The target is a PepSY domain-containing protein from Archaea.

Target sequence: MLDDLKEFLKEIGNVEGKYLVSCFYQDDNWKVDFFDSKEHKIYTYTKVEGKIVINKDDIFQKENKELEVLDIEKIKIGKLEALDKLSDPNGKMILILQVIDSKVVWNITIITPEFNILNTKINAENGEILNESKESIFSFKKSQ

Starting nanobody (VHH), numbered sequentially along the chain: EVQLVESGGGLVQAGGSLRLSCVASGIAGRSLAVAWYRQPPGNERDWVATILGGRTFYADSVKGRFTVSRDNAKNTLYLQMNSLEPEDTATYYCWDHVFQIWGQGTLVTVSS

A model of the two together, with the target as the first chain:
Amino acid sequence: MLDDLKEFLKEIGNVEGKYLVSCFYQDDNWKVDFFDSKEHKIYTYTKVEGKIVINKDDIFQKENKELEVLDIEKIKIGKLEALDKLSDPNGKMILILQVIDSKVVWNITIITPEFNILNTKINAENGEILNESKESIFSFKKSQ
Amino acid sequence: EVQLVESGGGLVQAGGSLRLSCVASGIAGRSLAVAWYRQPPGNERDWVATILGGRTFYADSVKGRFTVSRDNAKNTLYLQMNSLEPEDTATYYCWDHVFQIWGQGTLVTVSS
Repeated sequence: MLDDLKEFLKEIGNVEGKYLVSCFYQDDNWKVDFFDSKEHKIYTYTKVEGKIVINKDDIFQKENKELEVLDIEKIKIGKLEALDKLSDPNGKMILILQVIDSKVVWNITIITPEFNILNTKINAENGEILNESKESIFSFKKSQ
Repeated sequence: EVQLVESGGGLVQAGGSLRLSCVASGIAGRSLAVAWYRQPPGNERDWVATILGGRTFYADSVKGRFTVSRDNAKNTLYLQMNSLEPEDTATYYCWDHVFQIWGQGTLVTVSS
């Protein structure tokens, strides 16, 4: 089954000297992020009115580390299958594919009408729910 | 990975003002839900203010004195702190609810 993300990545093609590190889905649109280690910058690709638009941003890191490659071949759980694993998917959705602890992870955030933030992390390779949390934006005591 | 970096902390006299910045690297700047927290010495982190999309929310202790704003072009969240009091002394952190990441913190000391 083709994923709209993989089709978008194929349309972008080879991004010389850069590698994929994250993908962001909101409002029926993908943004994909390529890291340039020589410049230490992120190049973000998105589609606006049928054309690919590229934006450049800085990255700040405490340590001088390379960002990990997001290996698209490890994405075995598609967007819809990942959403089906949520216990309560009602609200504004933000989906992120990123590398966490050397795993490709769906990081899914639901912002409910009651201003709760629901976060679910799913292993994109095997569908395992790695973490779930719920918090209000009005929380007064936040542990480190 | 993404990071948040706070700056603008320092020593200030009571009644003074400071503006804190939280710069987001890469995709963190797209987050709709970012907040300021503060940790007074020897205490837990207390919520200060949140920006959610275009809406802002404040803790009662800072309402009317603090203003949160965002510059999307610079991927920067600001906290304008006016009429500072000694009880505002804390390390101030930004928190991204979407990426669930903290910044490193910036120390604000308000002297009498």

Every structure and outcome below is computed, with no laboratory measurement.

## Candidate 1: Leu52→Met/Trp95→Thr

Binder Leu52, in CDR2, packs against target Ile111 and Phe115, while Trp95, in CDR3, grazes target Glu135. Introduced into the starting design, the pair gives a predicted affinity that is severely compromised. No reliable binding mode emerges. Despite its slight target contact, the large tryptophan ring may support the binder's own loops.

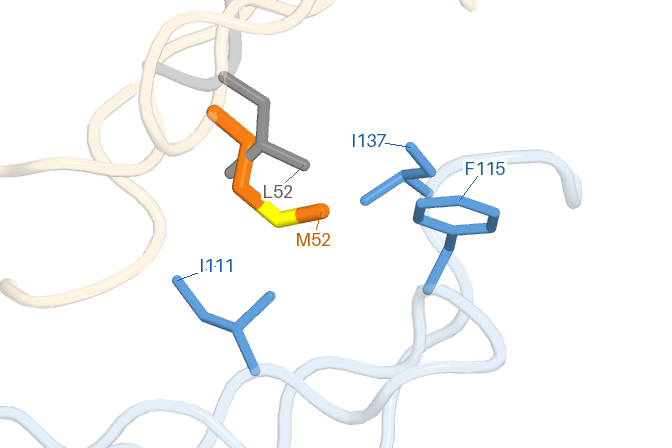
Leu52→Met near target Ile111, Phe115 and Ile137, with the old side chain gray, the new one orange and target residues blue. Only one of the repeated predictions is pictured each time, with dashes for its possible hydrogen bonds; the discussion ignores those that don't recur across predictions.

## Candidate 2: Gly26→Leu/Thr50→Tyr

Gly26 (CDR1) forms a backbone-to-backbone hydrogen bond with target Asp58, and Thr50 (CDR2) rests against target Ile137. When these changes enter the incumbent, still the starting design, predicted binding declines sharply. The complex cannot be modelled with confidence. Both replacements add bulk, so either could crowd a close approach.

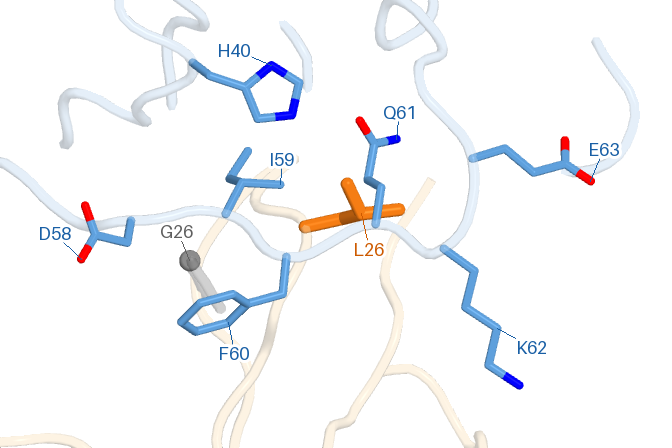
Gly26→Leu, overlaid on the earlier pose, near target Asp58, Ile59 and Phe60.

## Candidate 3: Leu52→Lys/Trp95→Gln

Leu52 contacts target Ile111 and Phe115, and Trp95 lies at the edge of target Glu135. The binder bearing both changes is predicted to stick far worse than the incumbent. Its placement is uncertain. Lysine brings charge to a nonpolar patch, but the tryptophan loss shared with candidate 1 could also explain the result.

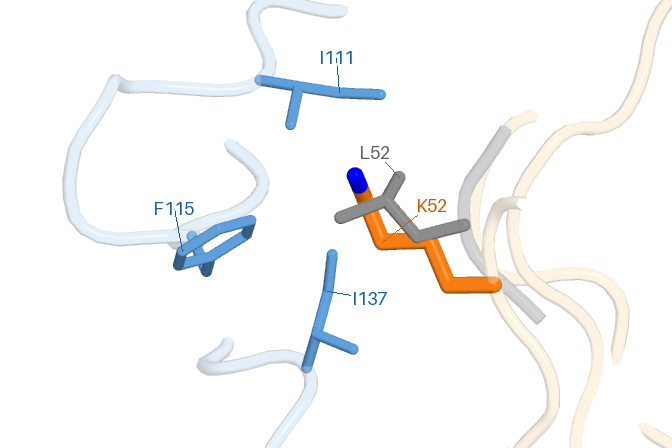
Leu52→Lys near target Ile111, Phe115 and Ile137.

## Candidate 4: Leu32→Val/Ala33→Lys

In CDR1, Leu32 packs against target Lys92 and Ile94, and Ala33 just reaches target Ile117. Introduced together, the changes greatly reduce the predicted affinity, and no dependable pose is found. Lys33 would put a charge beside the target's isoleucines and near its Lys92, a plausible penalty, though the shorter Val32 may contribute.

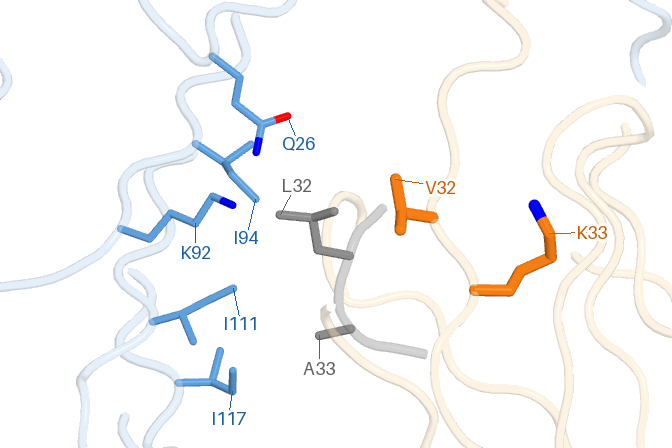
Leu32→Val/Ala33→Lys, overlaid on the earlier pose, near target Lys92, Ile94, Ile111 and Ile117.

## Candidate 5: Gly26→Arg/Phe57→Glu

Gly26 bonds to the backbone of target Asp58, while Phe57 (CDR2) sits against target Phe115, Ile137 and Phe138. When the pair is introduced, predicted binding declines. Arg26 instead packs against target Asp57 and hydrogen-bonds to it through the backbone. Glu57 only brushes target Ile137 and Phe138, suggesting that a carboxylate substitutes poorly for a ring in this hydrophobic cluster.

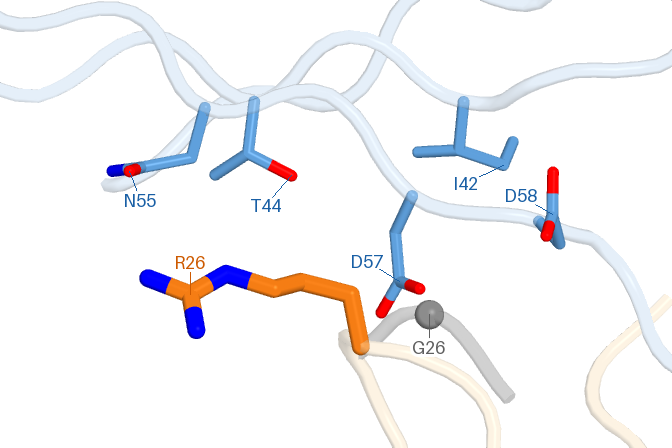
Gly26→Arg near target Asn55, Asp57 and Asp58.

## Candidate 6: Arg30→Tyr/Val98→His

Arg30 (CDR1) forms a salt bridge with target Asp33, hydrogen-bonds to Thr44, and packs against Phe24 and the like-charged Lys31. Val98 (CDR3) contacts target Ile94 and Thr109, its backbone bonding to Asn107. The binder bearing both changes is predicted to hold less well than the incumbent.

Tyr30 keeps the packing but loses both polar bonds. His98 adds contacts, including hydrogen bonds to target Thr109 and Asn119, but loses the Asn107 bond. These gains apparently do not offset the losses.

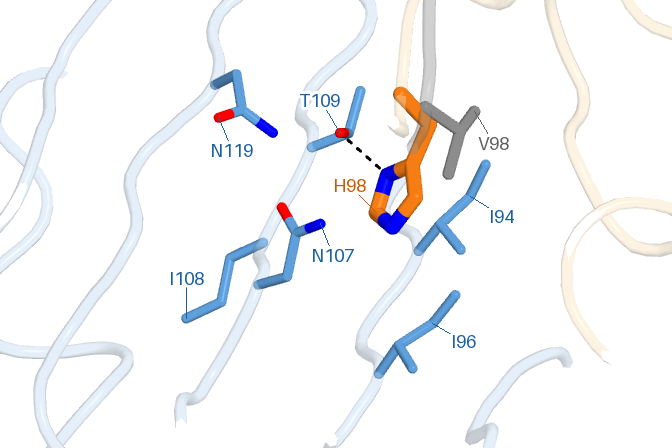
Val98→His near target Ile94, Ile96, Asn107, Thr109 and Asn119.

## Candidate 7: His97→Phe/Gln100→Gly

In CDR3, His97 leans on target Ile117, while Gln100 packs against target Asn119 and hydrogen-bonds to Lys121 and Ser133. Introduced into the incumbent, the pair gives a much weaker predicted affinity, with no credible docking arrangement. Glycine removes the amide that makes those bonds and may loosen the loop, although this candidate cannot separate the two changes.

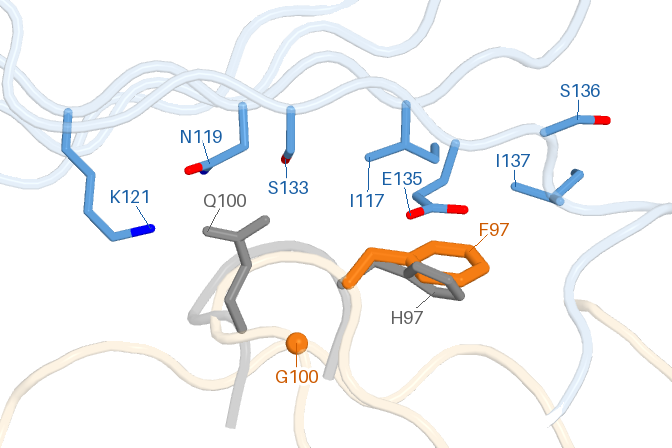
His97→Phe/Gln100→Gly near target Ile117, Asn119, Lys121 and Ser133.

## Candidate 8: Leu32→Met/Phe57→Arg

Leu32 meets target Lys92 and Ile94, and Phe57 meets target Phe115, Ile137 and Phe138. With both replaced, modelled binding weakens. Met32 only skims target Gln26, and Arg57 retains just Phe138. Thinner packing at both sites is the likely cost, and position 57 has now lost contacts with either charge.

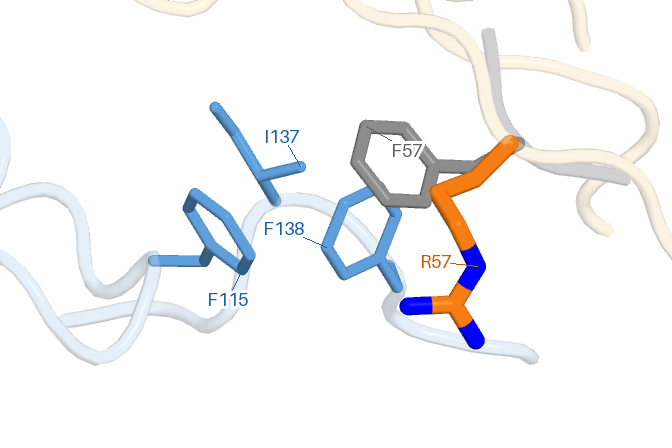
Phe57→Arg near target Phe115, Ile137 and Phe138.

## Candidate 9: Leu52→Phe/Val98→Ser

Leu52 spans target Ile111 and Phe115, while Val98 lies against target Ile94 and Thr109. The binder bearing this pair is expected to stick worse than the incumbent. Phe52 touches only target Ile111. Ser98 preserves the backbone bond to target Asn107 but loses the packing, probably because it is too small and polar to cover that surface.

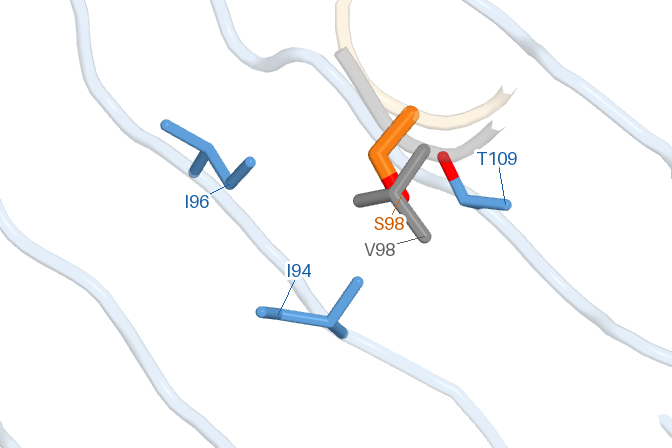
Val98→Ser near target Ile94, Ile96 and Thr109.

## Candidate 10: Leu52→Val/Val98→Asn

The same two residues change: Leu52, on target Ile111 and Phe115, and Val98, on target Ile94 and Thr109. Introduced together, the replacements lower the predicted affinity. Val52 loses target Phe115, as the larger Phe52 does, suggesting that shape matters here. Asn98 gains hydrogen bonds to target Thr109 and Asn119 but leaves Ile94, an exchange that may be unfavorable.

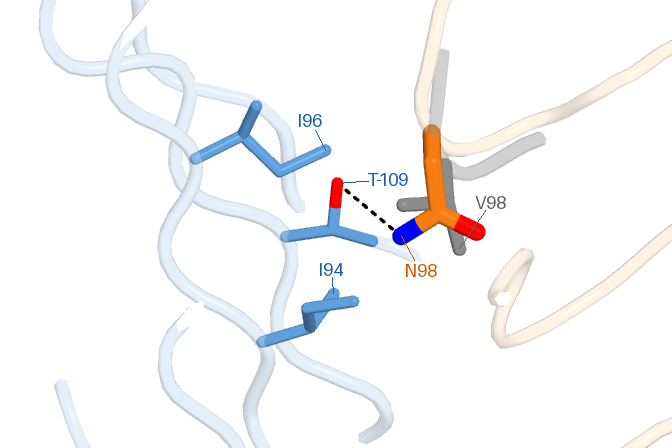
Val98→Asn near target Ile94, Ile96 and Thr109.

## Candidate 11: Ile27→Arg/Gln100→Tyr

Ile27 (CDR1) packs against target Asp33, and Gln100 engages target Asn119, Lys121 and Ser133. When both changes are introduced, predicted binding falls steeply and no trustworthy pose remains. Arginine might pair with the aspartate, but no benefit is evident. Alongside candidate 7, this suggests that glutamine's size and polarity suit position 100.

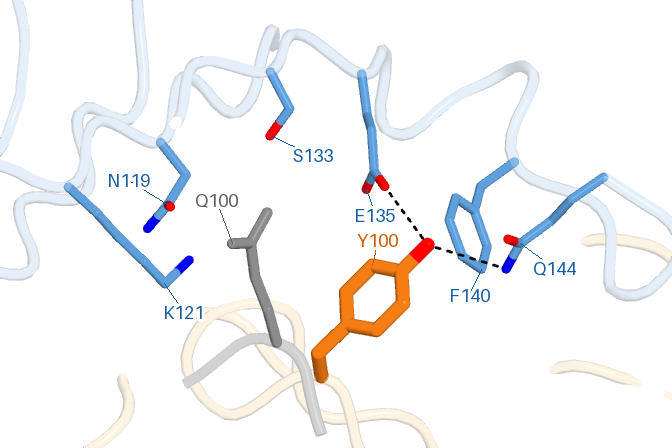
Gln100→Tyr near target Asn119, Lys121, Ser133 and Glu135.

## Candidate 12: Arg30→Phe/Val98→Leu

Arg30 bonds to target Asp33 and Thr44, and Val98 packs against target Ile94 and Thr109. The binder bearing both changes is predicted to stick much worse than the incumbent, and its pose is unresolved. Phenylalanine cannot make arginine's polar bonds, and leucine, though hydrophobic, branches farther from the backbone than valine. Either difference could be responsible.

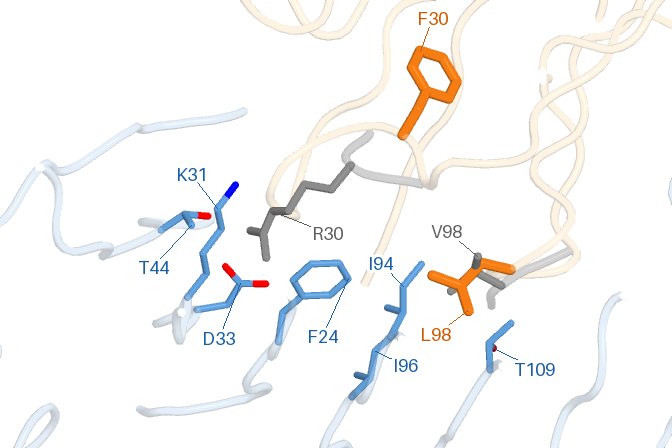
Arg30→Phe/Val98→Leu near target Phe24, Asp33, Thr44, Ile94 and Thr109.

## Candidate 13: Phe57→Ile/Trp95→Asp

Phe57 contacts target Phe115, Ile137 and Phe138, while Trp95 lightly touches target Glu135. Introduced into the incumbent, the pair leaves predicted affinity badly compromised, without a reliable complex. Asp95 could repel the target glutamate, but Thr95 and Gln95 accompany similar losses, so removal of the ring is the simpler inference. Ile57 may add to the cost.

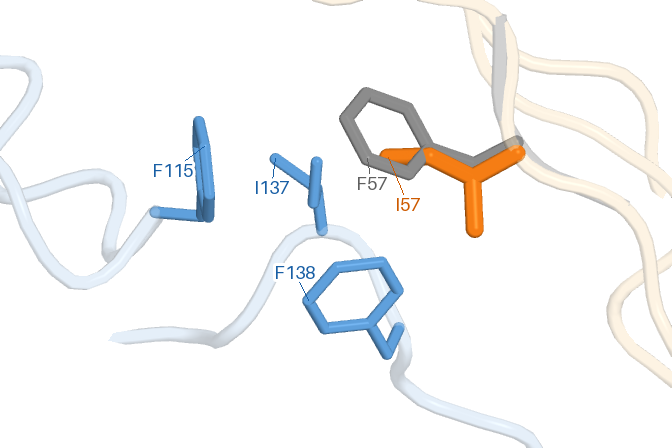
Phe57→Ile, overlaid on the earlier pose, near target Phe115, Ile137 and Phe138.

## Candidate 14: Ala33→Ile/His97→Phe

Ala33 makes marginal contact with target Ile117, and His97 packs against the same residue. When this pair is introduced, predicted binding improves, and the candidate becomes the incumbent.

Ile33 packs against target Ile111 and Ile117, while Phe97 covers target Ile117, Glu135 and Ile137. Together they probably bury more of the hydrophobic strand surface, though neither is tested alone. Phe97 also appears in candidate 7, which points to Gln100→Gly as the likelier liability there.

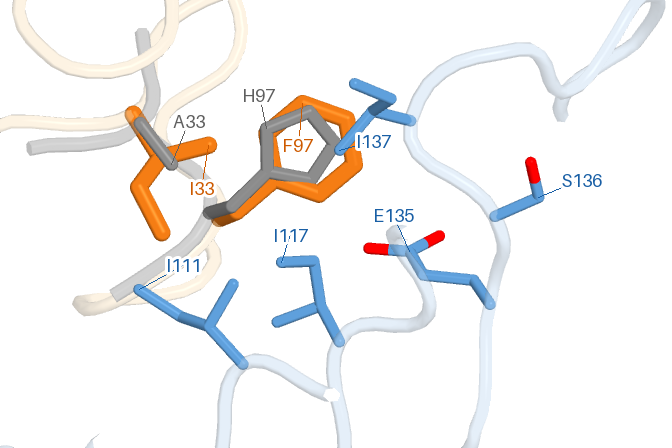
Ala33→Ile/His97→Phe near target Ile111, Ile117, Glu135 and Ile137.

## Candidate 15: Leu32→Ile/Phe99→Gln

In the new incumbent, Leu32 only grazes target Gln26, and Phe99 (CDR3) packs against target Ile96 and Gln98. The binder bearing both changes is predicted to stick better and replaces the incumbent, carrying Ile33 and Phe97 forward.

Ile32 packs against target Phe24 and Ile94, whereas Gln99 barely reaches its predecessor's partners. In the binder's framework, Val2 gains target Ile59, and Gln3 gains packing and a backbone-to-backbone hydrogen bond with target Phe60. Better seating of position 32 and the N-terminus may outweigh the lost aromatic contact.

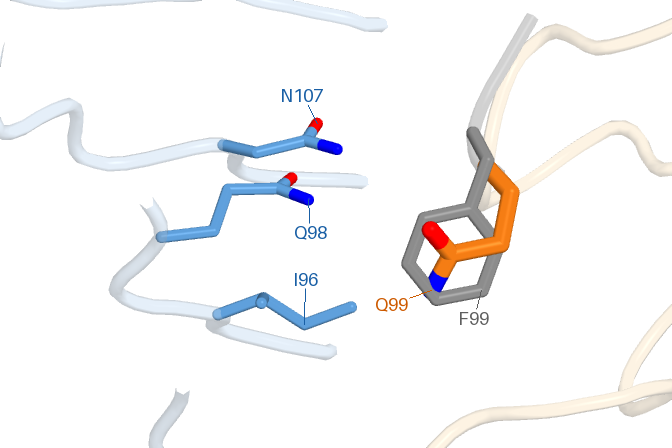
Phe99→Gln near target Ile96, Gln98 and Asn107.

## Candidate 16: Gly29→Ser/Phe57→Ile

Gly29 (CDR1) brushes target Phe24, and Phe57 now packs against target Ile137 and Phe138. Introduced into the incumbent, the pair gives a far lower predicted affinity. Ser29 makes no lasting contact, Ile57 keeps only target Phe138, and the new Val2 contact and Gln3 backbone bond disappear. Position 57 seems to need its ring, although serine could also alter the CDR1 backbone.

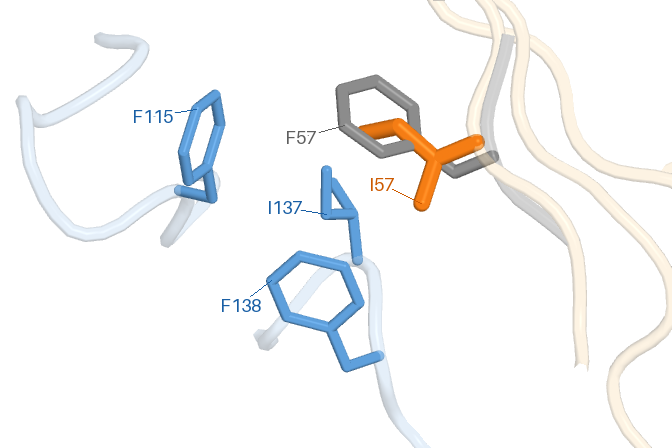
Phe57→Ile near target Phe115, Ile137 and Phe138.

## Candidate 17: Val34→Met/Gly54→Glu

Neither Val34 (CDR1) nor Gly54 (CDR2) touches the target consistently. When both are changed, predicted binding declines. The new residues also make no steady contact, and binder Leu52 even gains target Ile111, so the contacts do not explain the loss.

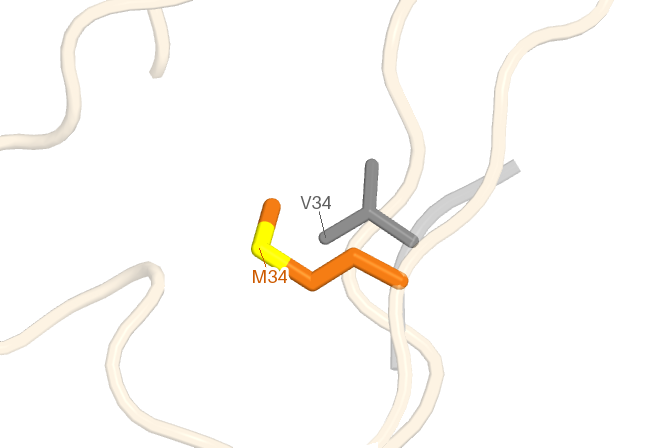
Val34→Met, with no target residue close enough to be drawn.

## Candidate 18: Gly53→Glu/Val98→Ile

Gly53 (CDR2) has no steady partner, while Val98 packs against target Ile94 and Thr109 and bonds through its backbone to Asn107. The binder bearing this pair is predicted to stick about as well as the incumbent, which is retained.

Ile98, branched at the same carbon as valine, preserves all those contacts. Glu53 adds a salt bridge to target Lys92 and a hydrogen bond to Gln26, and binder Arg30 regains its bridge to target Asp33. Losing the Val2 and Gln3 contacts with target Ile59 and Phe60 may cancel these gains.

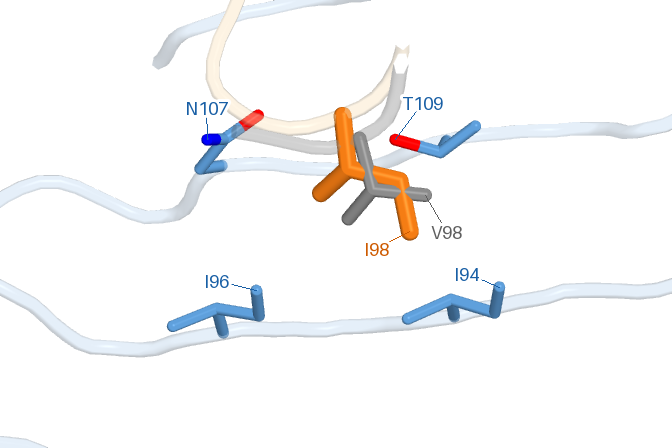
Val98→Ile near target Ile94, Ile96, Asn107 and Thr109.

## Final design and target preferences

Candidate 15 is the best design overall. It carries Leu32→Ile/Ala33→Ile/His97→Phe/Phe99→Gln, has a confidently modelled interface, and is predicted to bind far better than the starting design.

Final sequence: EVQLVESGGGLVQAGGSLRLSCVASGIAGRSIIVAWYRQPPGNERDWVATILGGRTFYADSVKGRFTVSRDNAKNTLYLQMNSLEPEDTATYYCWDFVQQIWGQGTLVTVSS

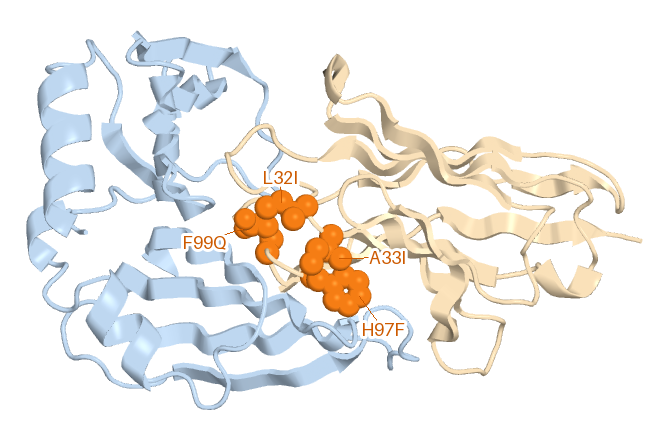
The final complex, with the target pale blue, the binder pale orange and side chains that differ from the start as orange spheres.

The predictions favor well-fitted hydrophobic side chains across the target's strands: binder Ile32 on target Phe24 and Ile94, Ile33 on Ile111 and Ile117, and Phe97 on Ile117 and Ile137. Binder position 98 suits valine or isoleucine against target Ile94 and Thr109. Binder Leu52 and Phe57 cover target Phe115, Ile137 and Phe138, while binder Gln3, Ser25 and Gly26 hydrogen-bond to the backbone of the target's Asp58–Phe60 loop segment.

The predictions also favor keeping binder Trp95 and Gln100, which in the final model hydrogen-bond to target Glu135 and pack against Asn119, respectively. Position 99 can do without its ring, at least alongside Ile32. They disfavor charge at binder positions 33, 52 and 57, added bulk at 26 and 50, and trading the packing at 98 for hydrogen bonds. Because every candidate pairs two changes, each single-position preference remains an inference.